Nanobody design against a Paenibacillaceae tetratricopeptide repeat protein

The target, a tetratricopeptide repeat protein from Paenibacillaceae: MANDKQKKPLEEVKKLHAKGVDGDKKAAKNANEKLAKLREAEPSDALIEAYYGSSLALLARDAAKPLEKADKAQEGLDALNRAVKLDPGHKEIRLLRANVCVRLPESYFQCSRTAIEDFTFLLDRYKENSSYLSHKQVSEILRQLSTAYQNAGNPAEASAVLQRLAQHKSAKK

The starting nanobody, numbered sequentially along its chain: DVQLQESGGGLVQAGGSLRLSCAASGSTLSDYASGWWRQAPGKEREFVARILGNRNIVLADSVKGRFTISIDSAENTLALQMNRLKPEDTAVYYCFAFEDYEYWGQGTQVTVSS

Co-folded model of the target and the binder:
């Protein structure tokens, strides 16, 4: 009973967060508000911290003013970095940080290296254990890794990753 | 429509100083996130400095203590003061600003002779 009472609120907030990722601004705001409360109650929970950081990045995407966009995105990135420090091996946390970093403007945030690190971490785990990621997840990670290399100004590595993606897609699952 | 134009580049001896300016039109720089990147021949582009509304300044480790970044609100210009220049600072310097889109200048050459 005690073990279950805090998992249900996070699972409900993950659904709101997913809607927010798809463009639902009200869901993004609602997810952030609920995550702020969960974070207050469990300040050392790495996964809550990561979702809180990701929800701040959604609010930055949706903000109208440039200063607010930059402040919220930085706060979100800082929370994601804290979450990885708390639990460096967590698959979902690495995915959350990588997906935020690959979408942030490289000129201001310089976090394409972080996206490359996290996607590479995930792909290395997949190489050690092929059940770590689904075929579809590997395809998406390779595509996003190529984008991260492009954002970092490394078109040769981006092209090499796209070749890996093509080989992966031709491999049967 | 935001447009950015760099100026102030040139040739300088090692240990010297230059001040780069980035003039903005179509925007008020104090409302934007902005900064500088550089690219030396044959090298990847490199972050130099960023500023958020004349506060929240970050400098690359390679330039800390030598470079300062600021916004002149009256002139609507972004400045990069470069002191104690080294040959490795030789590059084309680009200013940027962003809101929903990233805006870049065309660049200004800085050459530091040994």
């Amino acid at each position: 009973m005690a073990n279950d009472k805090q998992k249900k609120p996070l699972e409900e907030v993950k659904k709101l967060h997913a809607k927010g990722v798809d463009g639902d601004k009200k869901a993004a705001k609602n997810a952030n508000e609920k995550l702020a409360k969960l974070r207050e109650a469990e300040p050392s929970d790495a996964l809550i911290e990561a979702y809180y950081g990701s929800s701040l990045a959604l609010l930055a995407r949706d903000a109208a003013k440039p200063l607010e966009k930059a402040d919220k995105a930085q706060e979100g990135l800082d929370a994601l970095n804290r979450a990885v420090k708390l639990d460096p091996g967590h698959k979902e946390i690495r995915l959350l940080r990588a997906n935020v970093c690959v979408r942030l403007p490289e000129s201001y945030f310089q976090c394409s290296r972080t996206a490359i690190e996290d996607f590479t971490f995930l792909l290395d785990r997949y190489k050690e254990n092929s059940s770590y990621l689904s075929h579809k997840q590997v395809s998406e990670i390779l595509r996003q890794l190529s984008t991260a290399y492009q954002n970092a100004g490394n078109p040769a590595e981006a092209s090499a990753v796209l070749q890996r993606l093509a080989q992966h897609k031709s491999a049967k699952k | 429509d935001v447009q950015l134009q760099e100026s102030g580049g040139g040739l300088v001896q090692a240990g010297g100083s230059l001040r780069l300016s980035c003039a903005a039109s179509g925007s008020t720089l104090s409302d934007y996130a902005s900064g500088w990147w550089r690219q030396a021949p044959g090298k990847e582009r490199e972050f130099v400095a960023r500023i958020l509304g004349n506060r929240n300044i970050v400098l690359a480790d390679s330039v800390k203590g030598r470079f300062t970044i600021s916004i002149d609100s009256a002139e609507n210009t972004l400045a990069l003061q470069m002191n104690r220049l080294k040959p490795e600072d030789t590059a084309v310097y680009y200013c940027f600003a962003f809101e929903d889109y990233e805006y870049w200048g065309q660049g200004t050459q800085v050459t530091v002779s040994s």

All structures and binding outcomes here are computer predictions of the interface, and none has been measured.

1. The Phe96Ser variant is probably a far weaker binder than the starting design. Phe96, in the binder's CDR3, rests against Ser107 and Tyr108 in a target helix, and with serine there the nanobody cannot be placed reliably on the target. A small hydroxyl side chain presumably leaves bare the surface that the ring covers. The starting design remains the current lead.

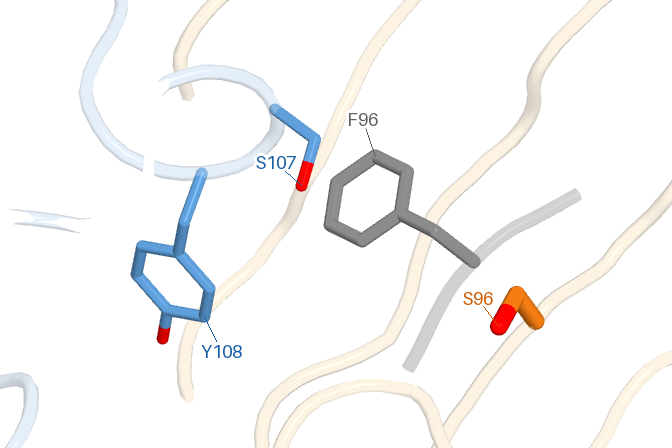
Phe96Ser beside target Ser107 and Tyr108, with the old side chain in gray, the new one in orange and target residues in blue. Dashes in these pictures mark polar contacts in a single prediction; some don't hold up in repeat predictions, and the text doesn't count them.

2. Gly53Asn/Glu99Leu/Tyr101Gly is predicted to reduce affinity for the target. In the current lead, CDR2 Gly53 grazes target Leu67, CDR3 Glu99 lies against target Pro66, and CDR3 Tyr101 has no lasting contact. The variant has no dependable bound structure, so the loss cannot be traced to any one change. None is kept.

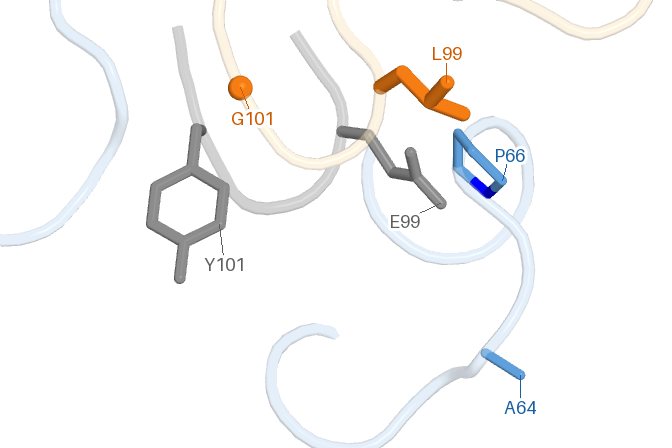
Glu99Leu and Tyr101Gly, with target Ala64 and Pro66.

3. In the model, Ser30Phe/Phe96Glu looks like a much worse binder than the current lead. CDR1 Ser30 only brushes target Leu67, whereas Phe96 covers target Ser107 and Tyr108, and the variant finds no convincing way to dock. Burying a carboxylate in place of an aromatic ring should be costly. Step 1 also casts suspicion on position 96, though Ser30Phe may contribute. Both changes are dropped.

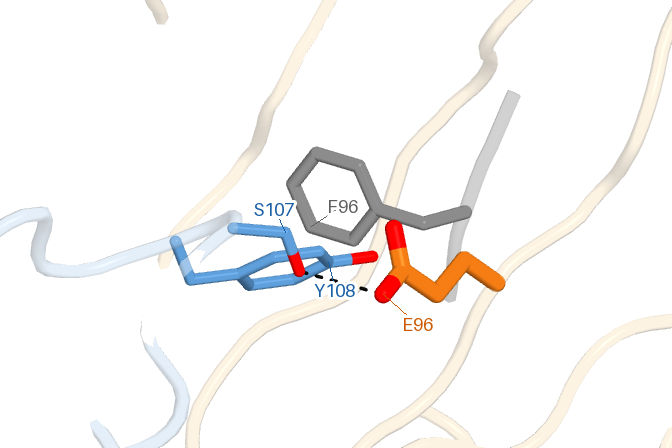
Phe96Glu next to target Ser107 and Tyr108.

4. Relative to the current lead, Ala33Met makes the predicted interaction stronger. Alanine at this CDR1 position reaches only target Tyr108, while methionine also meets target Lys69, Ala70 and Phe109. Its long, flexible, nonpolar side chain appears to fill space between two helical stretches of the target. Elsewhere, binder Asn56 gains a hydrogen bond to target Asp71, while binder Leu52 and Glu102 lose their packing against target Ala70 and Pro105, respectively. The variant becomes the current lead.

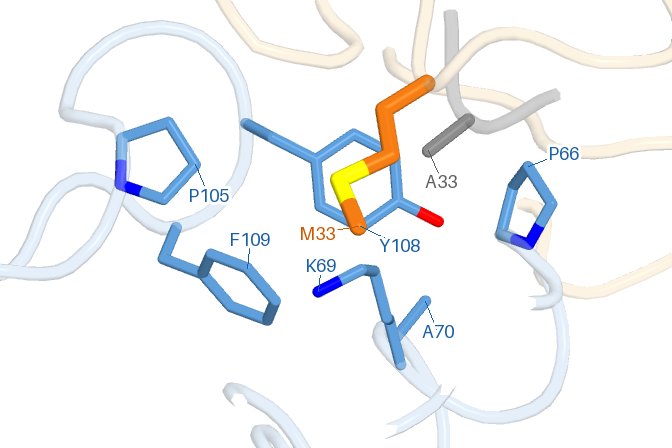
Ala33Met among target Pro66, Lys69, Ala70, Pro105, Tyr108 and Phe109.

5. Swapped into the current lead, Met33Lys/Phe98Tyr severely impairs modelled binding. Met33 occupies a largely nonpolar site that includes target Ala70, Tyr108 and Phe109, and CDR3 Phe98 lies on target Pro105. No trustworthy complex emerges for the variant. Lysine would bring a positive charge into that site, close to target Lys69, which is a plausible cause, but the added hydroxyl at 98 is not tested separately. The lead is unchanged.

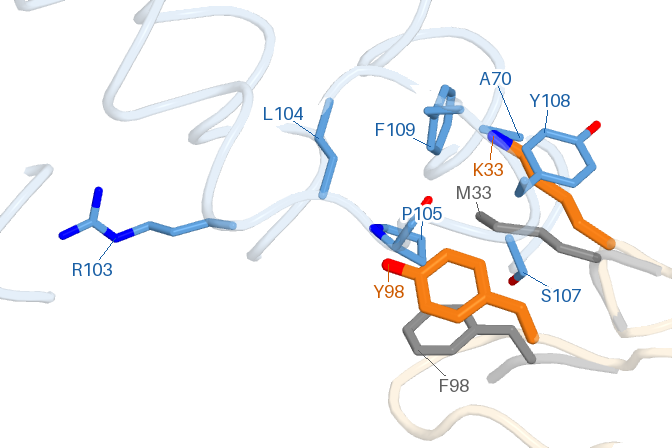
Met33Lys/Phe98Tyr laid onto the earlier design's pose, near target Ala70, Pro105, Tyr108 and Phe109.

6. There is reason to expect that Arg50Ile/Phe96Ser/Glu102Ile makes binding much weaker. CDR2 Arg50 hydrogen-bonds to target Gln74 and to the backbone of target Tyr108, and also leans on that tyrosine. CDR3 Glu102 bonds to the target backbone at Glu106 and Ser107 and to the Ser107 hydroxyl. Isoleucine side chains can make none of these bonds, and the variant's placement is uncertain. Since Phe96Ser is very damaging alone, this discarded combination says little about the other two positions.

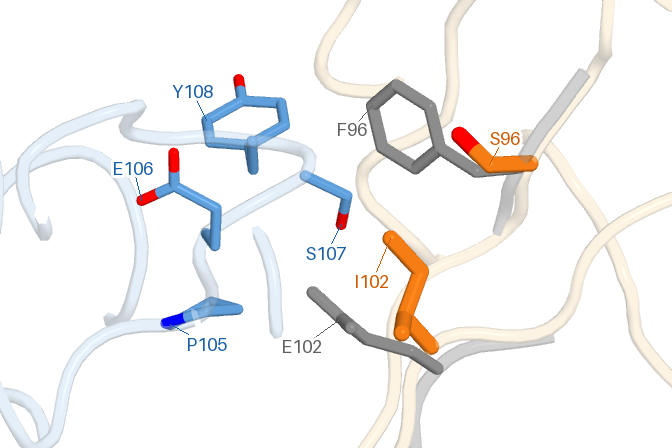
Glu102Ile and Phe96Ser superposed on the earlier design's pose, with target Pro105, Glu106, Ser107 and Tyr108.

7. Versus the current lead, Thr28Ile/Tyr32Val/Ile57Pro is predicted to be the stronger binder by a wide margin. Binder positions 28 in CDR1 and 57 in CDR2 make no persistent target contact before or after. Val32, in CDR1, just reaches target Pro66 and Leu67, where tyrosine has no steady contact. Binder Leu52 regains target Ala70, but Met33 loses target Lys69 and Phe109, and Asn56 loses its bond to target Asp71. These contacts do not explain so large a gain. Proline and β-branched residues restrict the backbone and might favor a suitable loop shape, but that is conjecture. All three changes are carried forward.

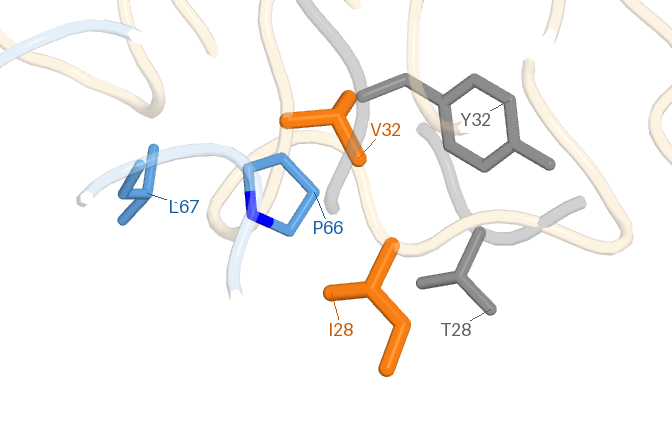
Tyr32Val and Thr28Ile, with target Pro66 and Leu67.

8. Glu99Asp is computed to be roughly affinity-neutral. The shorter side chain keeps its negative charge, and the residue settles against target Pro66, which glutamate only skims in the current lead. The closer contact brings no evident benefit by itself, so the lead retains Glu99.

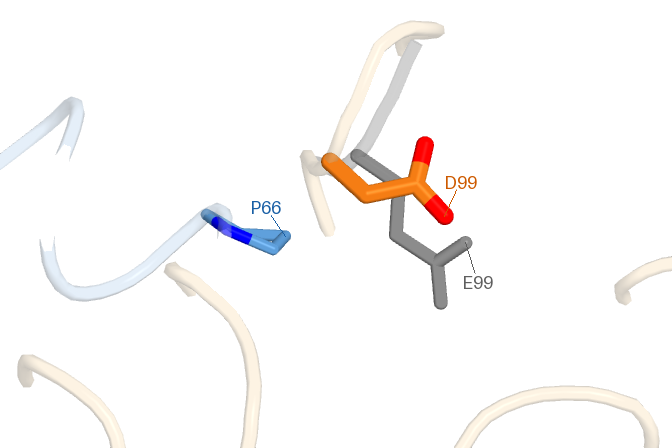
Glu99Asp beside target Pro66.

9. As modelled, Asp31Ser/Leu52Ile/Gly53Ser looks like neither a better nor a worse binder than the current lead. In CDR2, Ile52 keeps leucine's contacts with target Leu67, Ala70 and Tyr108 and adds Pro66, while binder positions 31 and 53 stay at the fringe. Binder Met33 recovers target Phe109, Asn56 bonds to target Asp71, and Glu102 bonds to the backbone of target Glu106. However, binder Arg55 loses its salt bridge to target Asp71. The gains and the loss may cancel, and the changes are not adopted.

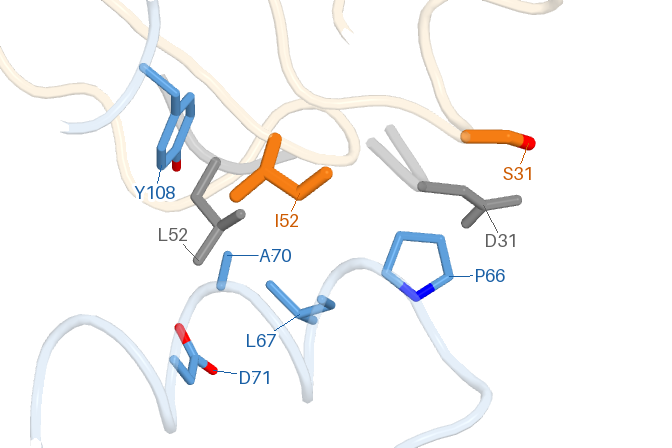
Leu52Ile and Asp31Ser, with target Pro66, Leu67, Ala70, Asp71 and Tyr108.

10. Relative to the current lead, Phe96Trp makes the computed interaction far weaker. Tryptophan still sits against target Ser107 and Tyr108, but binder Arg50 loses its hydrogen bond to target Gln74. The larger indole may push the neighboring surfaces out of register, which suggests that an aromatic ring here must also be of a size that fits. Phe96 stays.

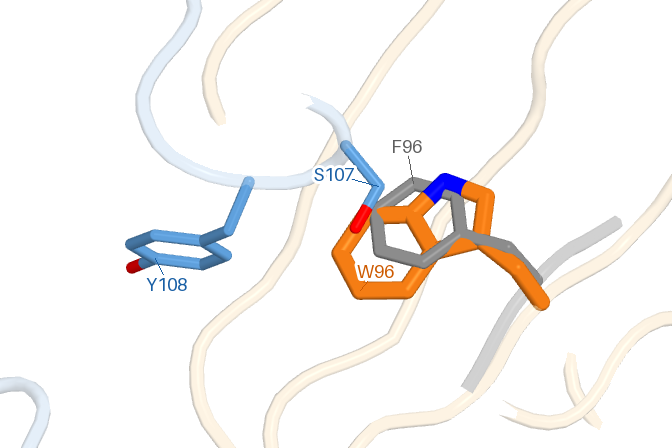
Phe96Trp alongside target Ser107 and Tyr108.

11. Swapped into the current lead, Val58Ile does not appreciably alter predicted binding. Neither side chain at this CDR2 position holds a contact with the target, so an extra methylene presumably has little to act on. Binder Val32 gains packing against target Pro66 without a clear payoff. The change is not kept.

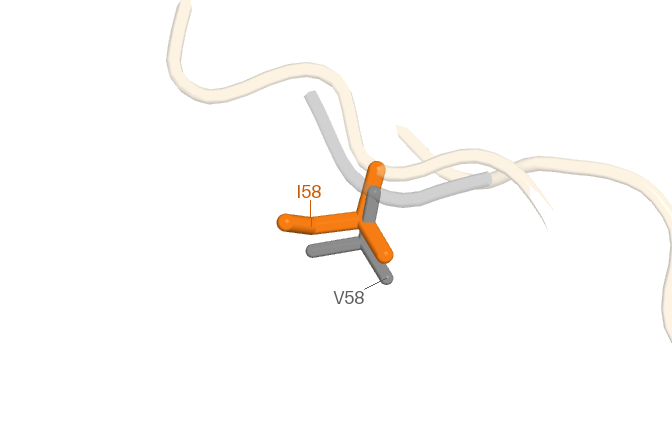
Val58Ile, with no target residue near enough to be drawn.

12. Val32Gly/Arg55His/Glu99Asp is expected to make binding much weaker. CDR2 Arg55 forms a salt bridge with target Asp71, whereas the shorter, mostly neutral histidine holds no contact. Binder positions 32 and 99 remain marginal, while Arg50 loses its bond to target Gln74 and Leu52 parts from target Tyr108. Glu99Asp is neutral alone, so the lost charge pair, a CDR1 loosened by glycine, or both are the likelier causes. The current lead stands.

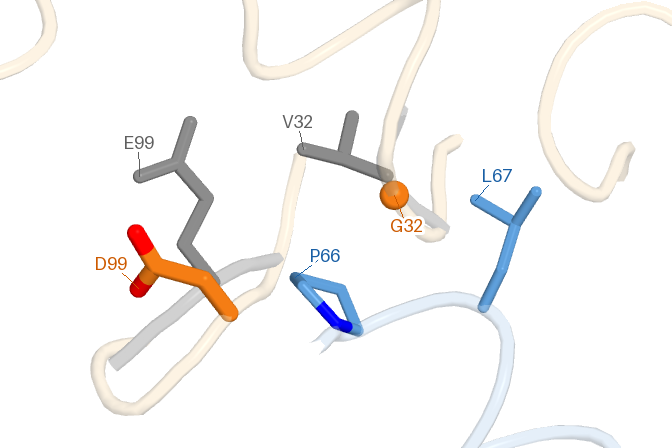
Val32Gly and Glu99Asp near target Pro66 and Leu67.

13. Versus the current lead, Arg50Asp is predicted to be by far the weaker binder. Arginine ties together target Gln74 and Tyr108 through hydrogen bonds and packing, and with aspartate no well-defined complex is found. Aspartate is much shorter and cannot donate a hydrogen bond to a backbone carbonyl, so reach and polarity probably both matter. Arg50 is retained.

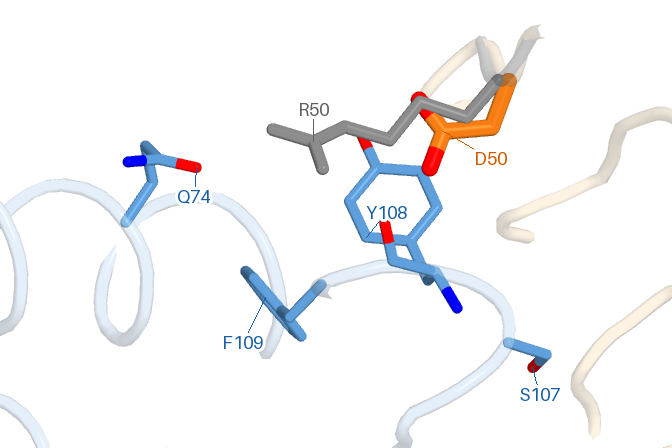
Arg50Asp overlaid on the earlier design's pose, with target Gln74, Ser107, Tyr108 and Phe109.

14. Phe96Ile is a strongly affinity-reducing change in the model. Phenylalanine's contacts with target Ser107 and Tyr108 give way to an unresolved binding mode. Isoleucine is hydrophobic, but it is shorter and lacks a flat face. Taken with the serine, glutamate and tryptophan variants, this suggests a site that selects for the size and shape of a phenyl ring. The change is rejected.

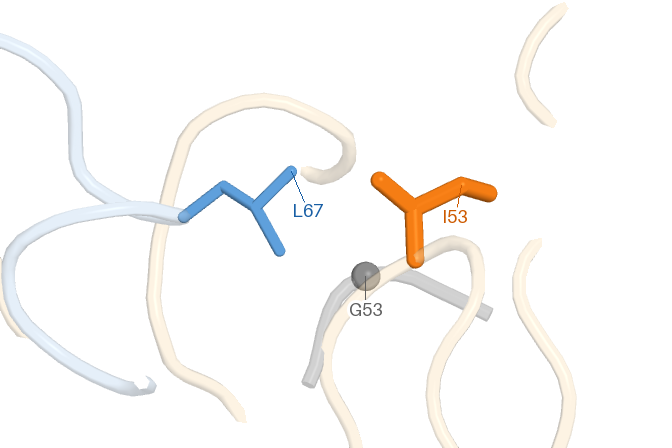
Phe96Ile with target Ser107 and Tyr108.

15. By prediction, Gly53Ile looks like a far worse binder than the current lead. Both residues only graze target Leu67. Binder Met33 gains target Lys69, while Leu52 loses target Tyr108, modest shifts that hardly account for the size of the drop. Serine is tolerated here within the combination of step 9, so a bulky, branched side chain may distort CDR2 where a small one does not. Gly53 stays.

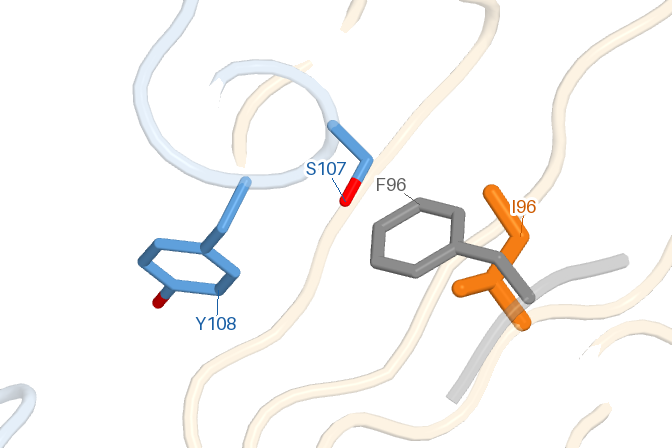
Gly53Ile beside target Leu67.

16. Relative to the current lead, Phe98Leu/Glu99Asp strengthens the modelled interaction. Leu98 keeps phenylalanine's contact with target Pro105, and Asp99 rests on target Pro66, which glutamate only brushes. Binder Val32 also closes onto that proline, while Glu102 loses its packing against target Ser107. Because Glu99Asp alone is neutral in step 8, the gain seems to need Leu98, either by itself or with Asp99. A smaller nonpolar residue may let CDR3 seat better across the two target prolines. Both changes enter the current lead.

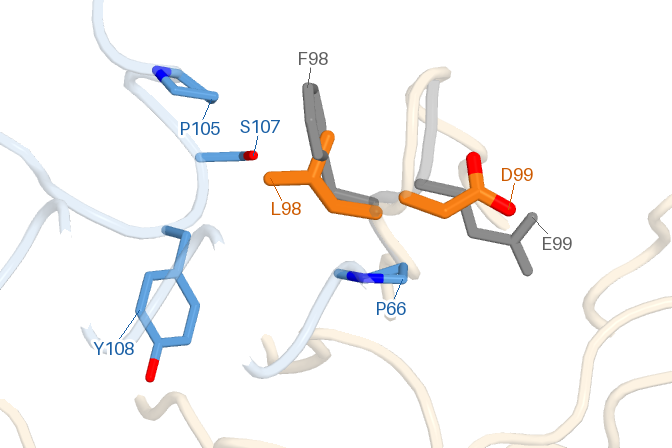
Phe98Leu/Glu99Asp with target Pro66, Pro105, Ser107 and Tyr108.

17. Introduced into the current lead, Met33Phe/Ser34Val greatly impairs computed binding. Phe33 keeps methionine's contacts with target Ala70 and Tyr108 and adds Pro66, while binder position 34 stays at the edge of target Tyr108. Binder Val32 loses target Pro66, Leu52 exchanges target Ala70 for Pro66, and Arg55 trades its salt bridge with target Asp71 for contact with Leu67. The rigid ring may crowd its neighbors, although Val34 could share the blame. Neither change is kept.

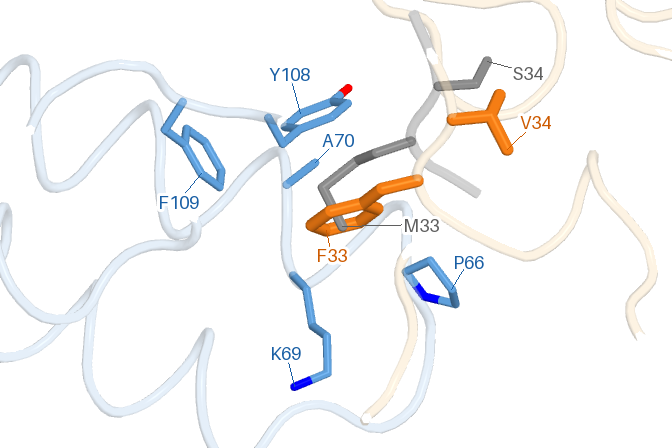
Met33Phe/Ser34Val among target Pro66, Lys69, Ala70, Tyr108 and Phe109.

18. There is reason to expect that Val32Ile/Arg55His/Asn56Lys makes binding far weaker. Ile32 preserves valine's contact with target Pro66. His55 touches target Leu67 and hydrogen-bonds to target Asp71 in place of arginine's salt bridge, and Lys56 loses asparagine's faint contact with that aspartate. Binder Leu52 and Asp99 also come away from target Ala70 and Pro66, respectively. A neutral hydrogen bond may be a poor substitute for the charge pair, though Arg55His is never tested alone. The changes are discarded.

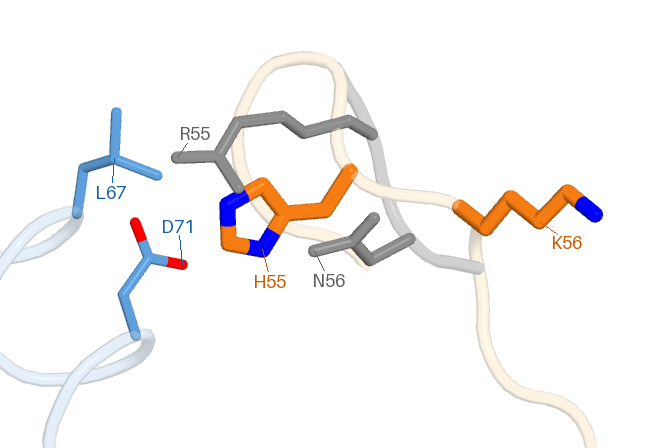
Arg55His and Asn56Lys near target Leu67 and Asp71.

The best design is the lead from step 16, which carries Thr28Ile/Tyr32Val/Ala33Met/Ile57Pro/Phe98Leu/Glu99Asp. It is predicted to bind far better than the starting nanobody, and its interface is modelled with confidence.

Final sequence: DVQLQESGGGLVQAGGSLRLSCAASGSILSDVMSGWWRQAPGKEREFVARILGNRNPVLADSVKGRFTISIDSAENTLALQMNRLKPEDTAVYYCFALDDYEYWGQGTQVTVSS

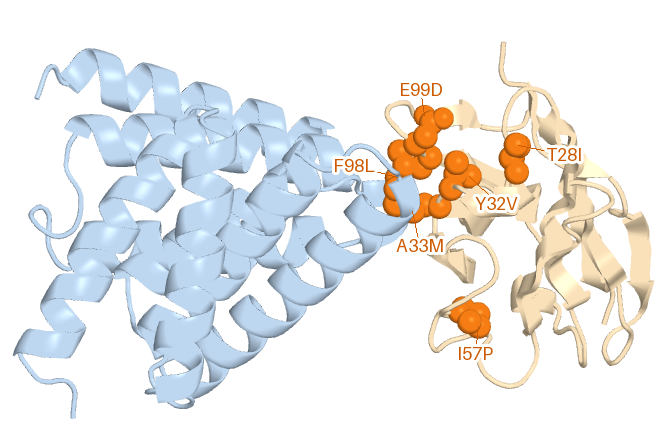
The whole final complex, with the target in pale blue, the binder in pale orange and the side chains that differ from the start as orange spheres.

The predictions favor a binder that surrounds target Tyr108 while also gripping the helix from Pro66 to Gln74. Single changes give the firmest support to three binder positions: a phenyl ring at 96 against target Ser107 and Tyr108, arginine at 50 bonding to target Gln74, Gln110 and the Tyr108 backbone, and a flexible, nonpolar methionine at 33 between target Ala70 and Tyr108. The binder's framework residues Trp37, Phe47 and Trp104, which are never varied, together cover target Glu106, Ser107 and Gln110, and binder Glu102 adds a hydrogen bond to that serine.

Around this core, the predictions favor medium-sized aliphatic side chains, with Val32 on target Pro66, Leu52 on target Leu67 and Ala70, and Leu98 on target Pro105. Binder Asp99 also meets target Pro66, and Arg55 pairs with target Asp71. These preferences rest mostly on combined changes and are less certain, and step 9 suggests that other contacts can offset the salt bridge. Binder Ile28 and Pro57 accompany Val32 in the largest predicted gain, despite having no steady target contact.

The predictions argue against smaller, charged or larger replacements for binder Phe96, an acid at 50, and a bulky branched residue at 53. Lysine or phenylalanine at 33 and histidine at 55 appear only in combinations that fare badly. Added contacts alone are a poor guide, since several variants gain some with no improvement in predicted binding.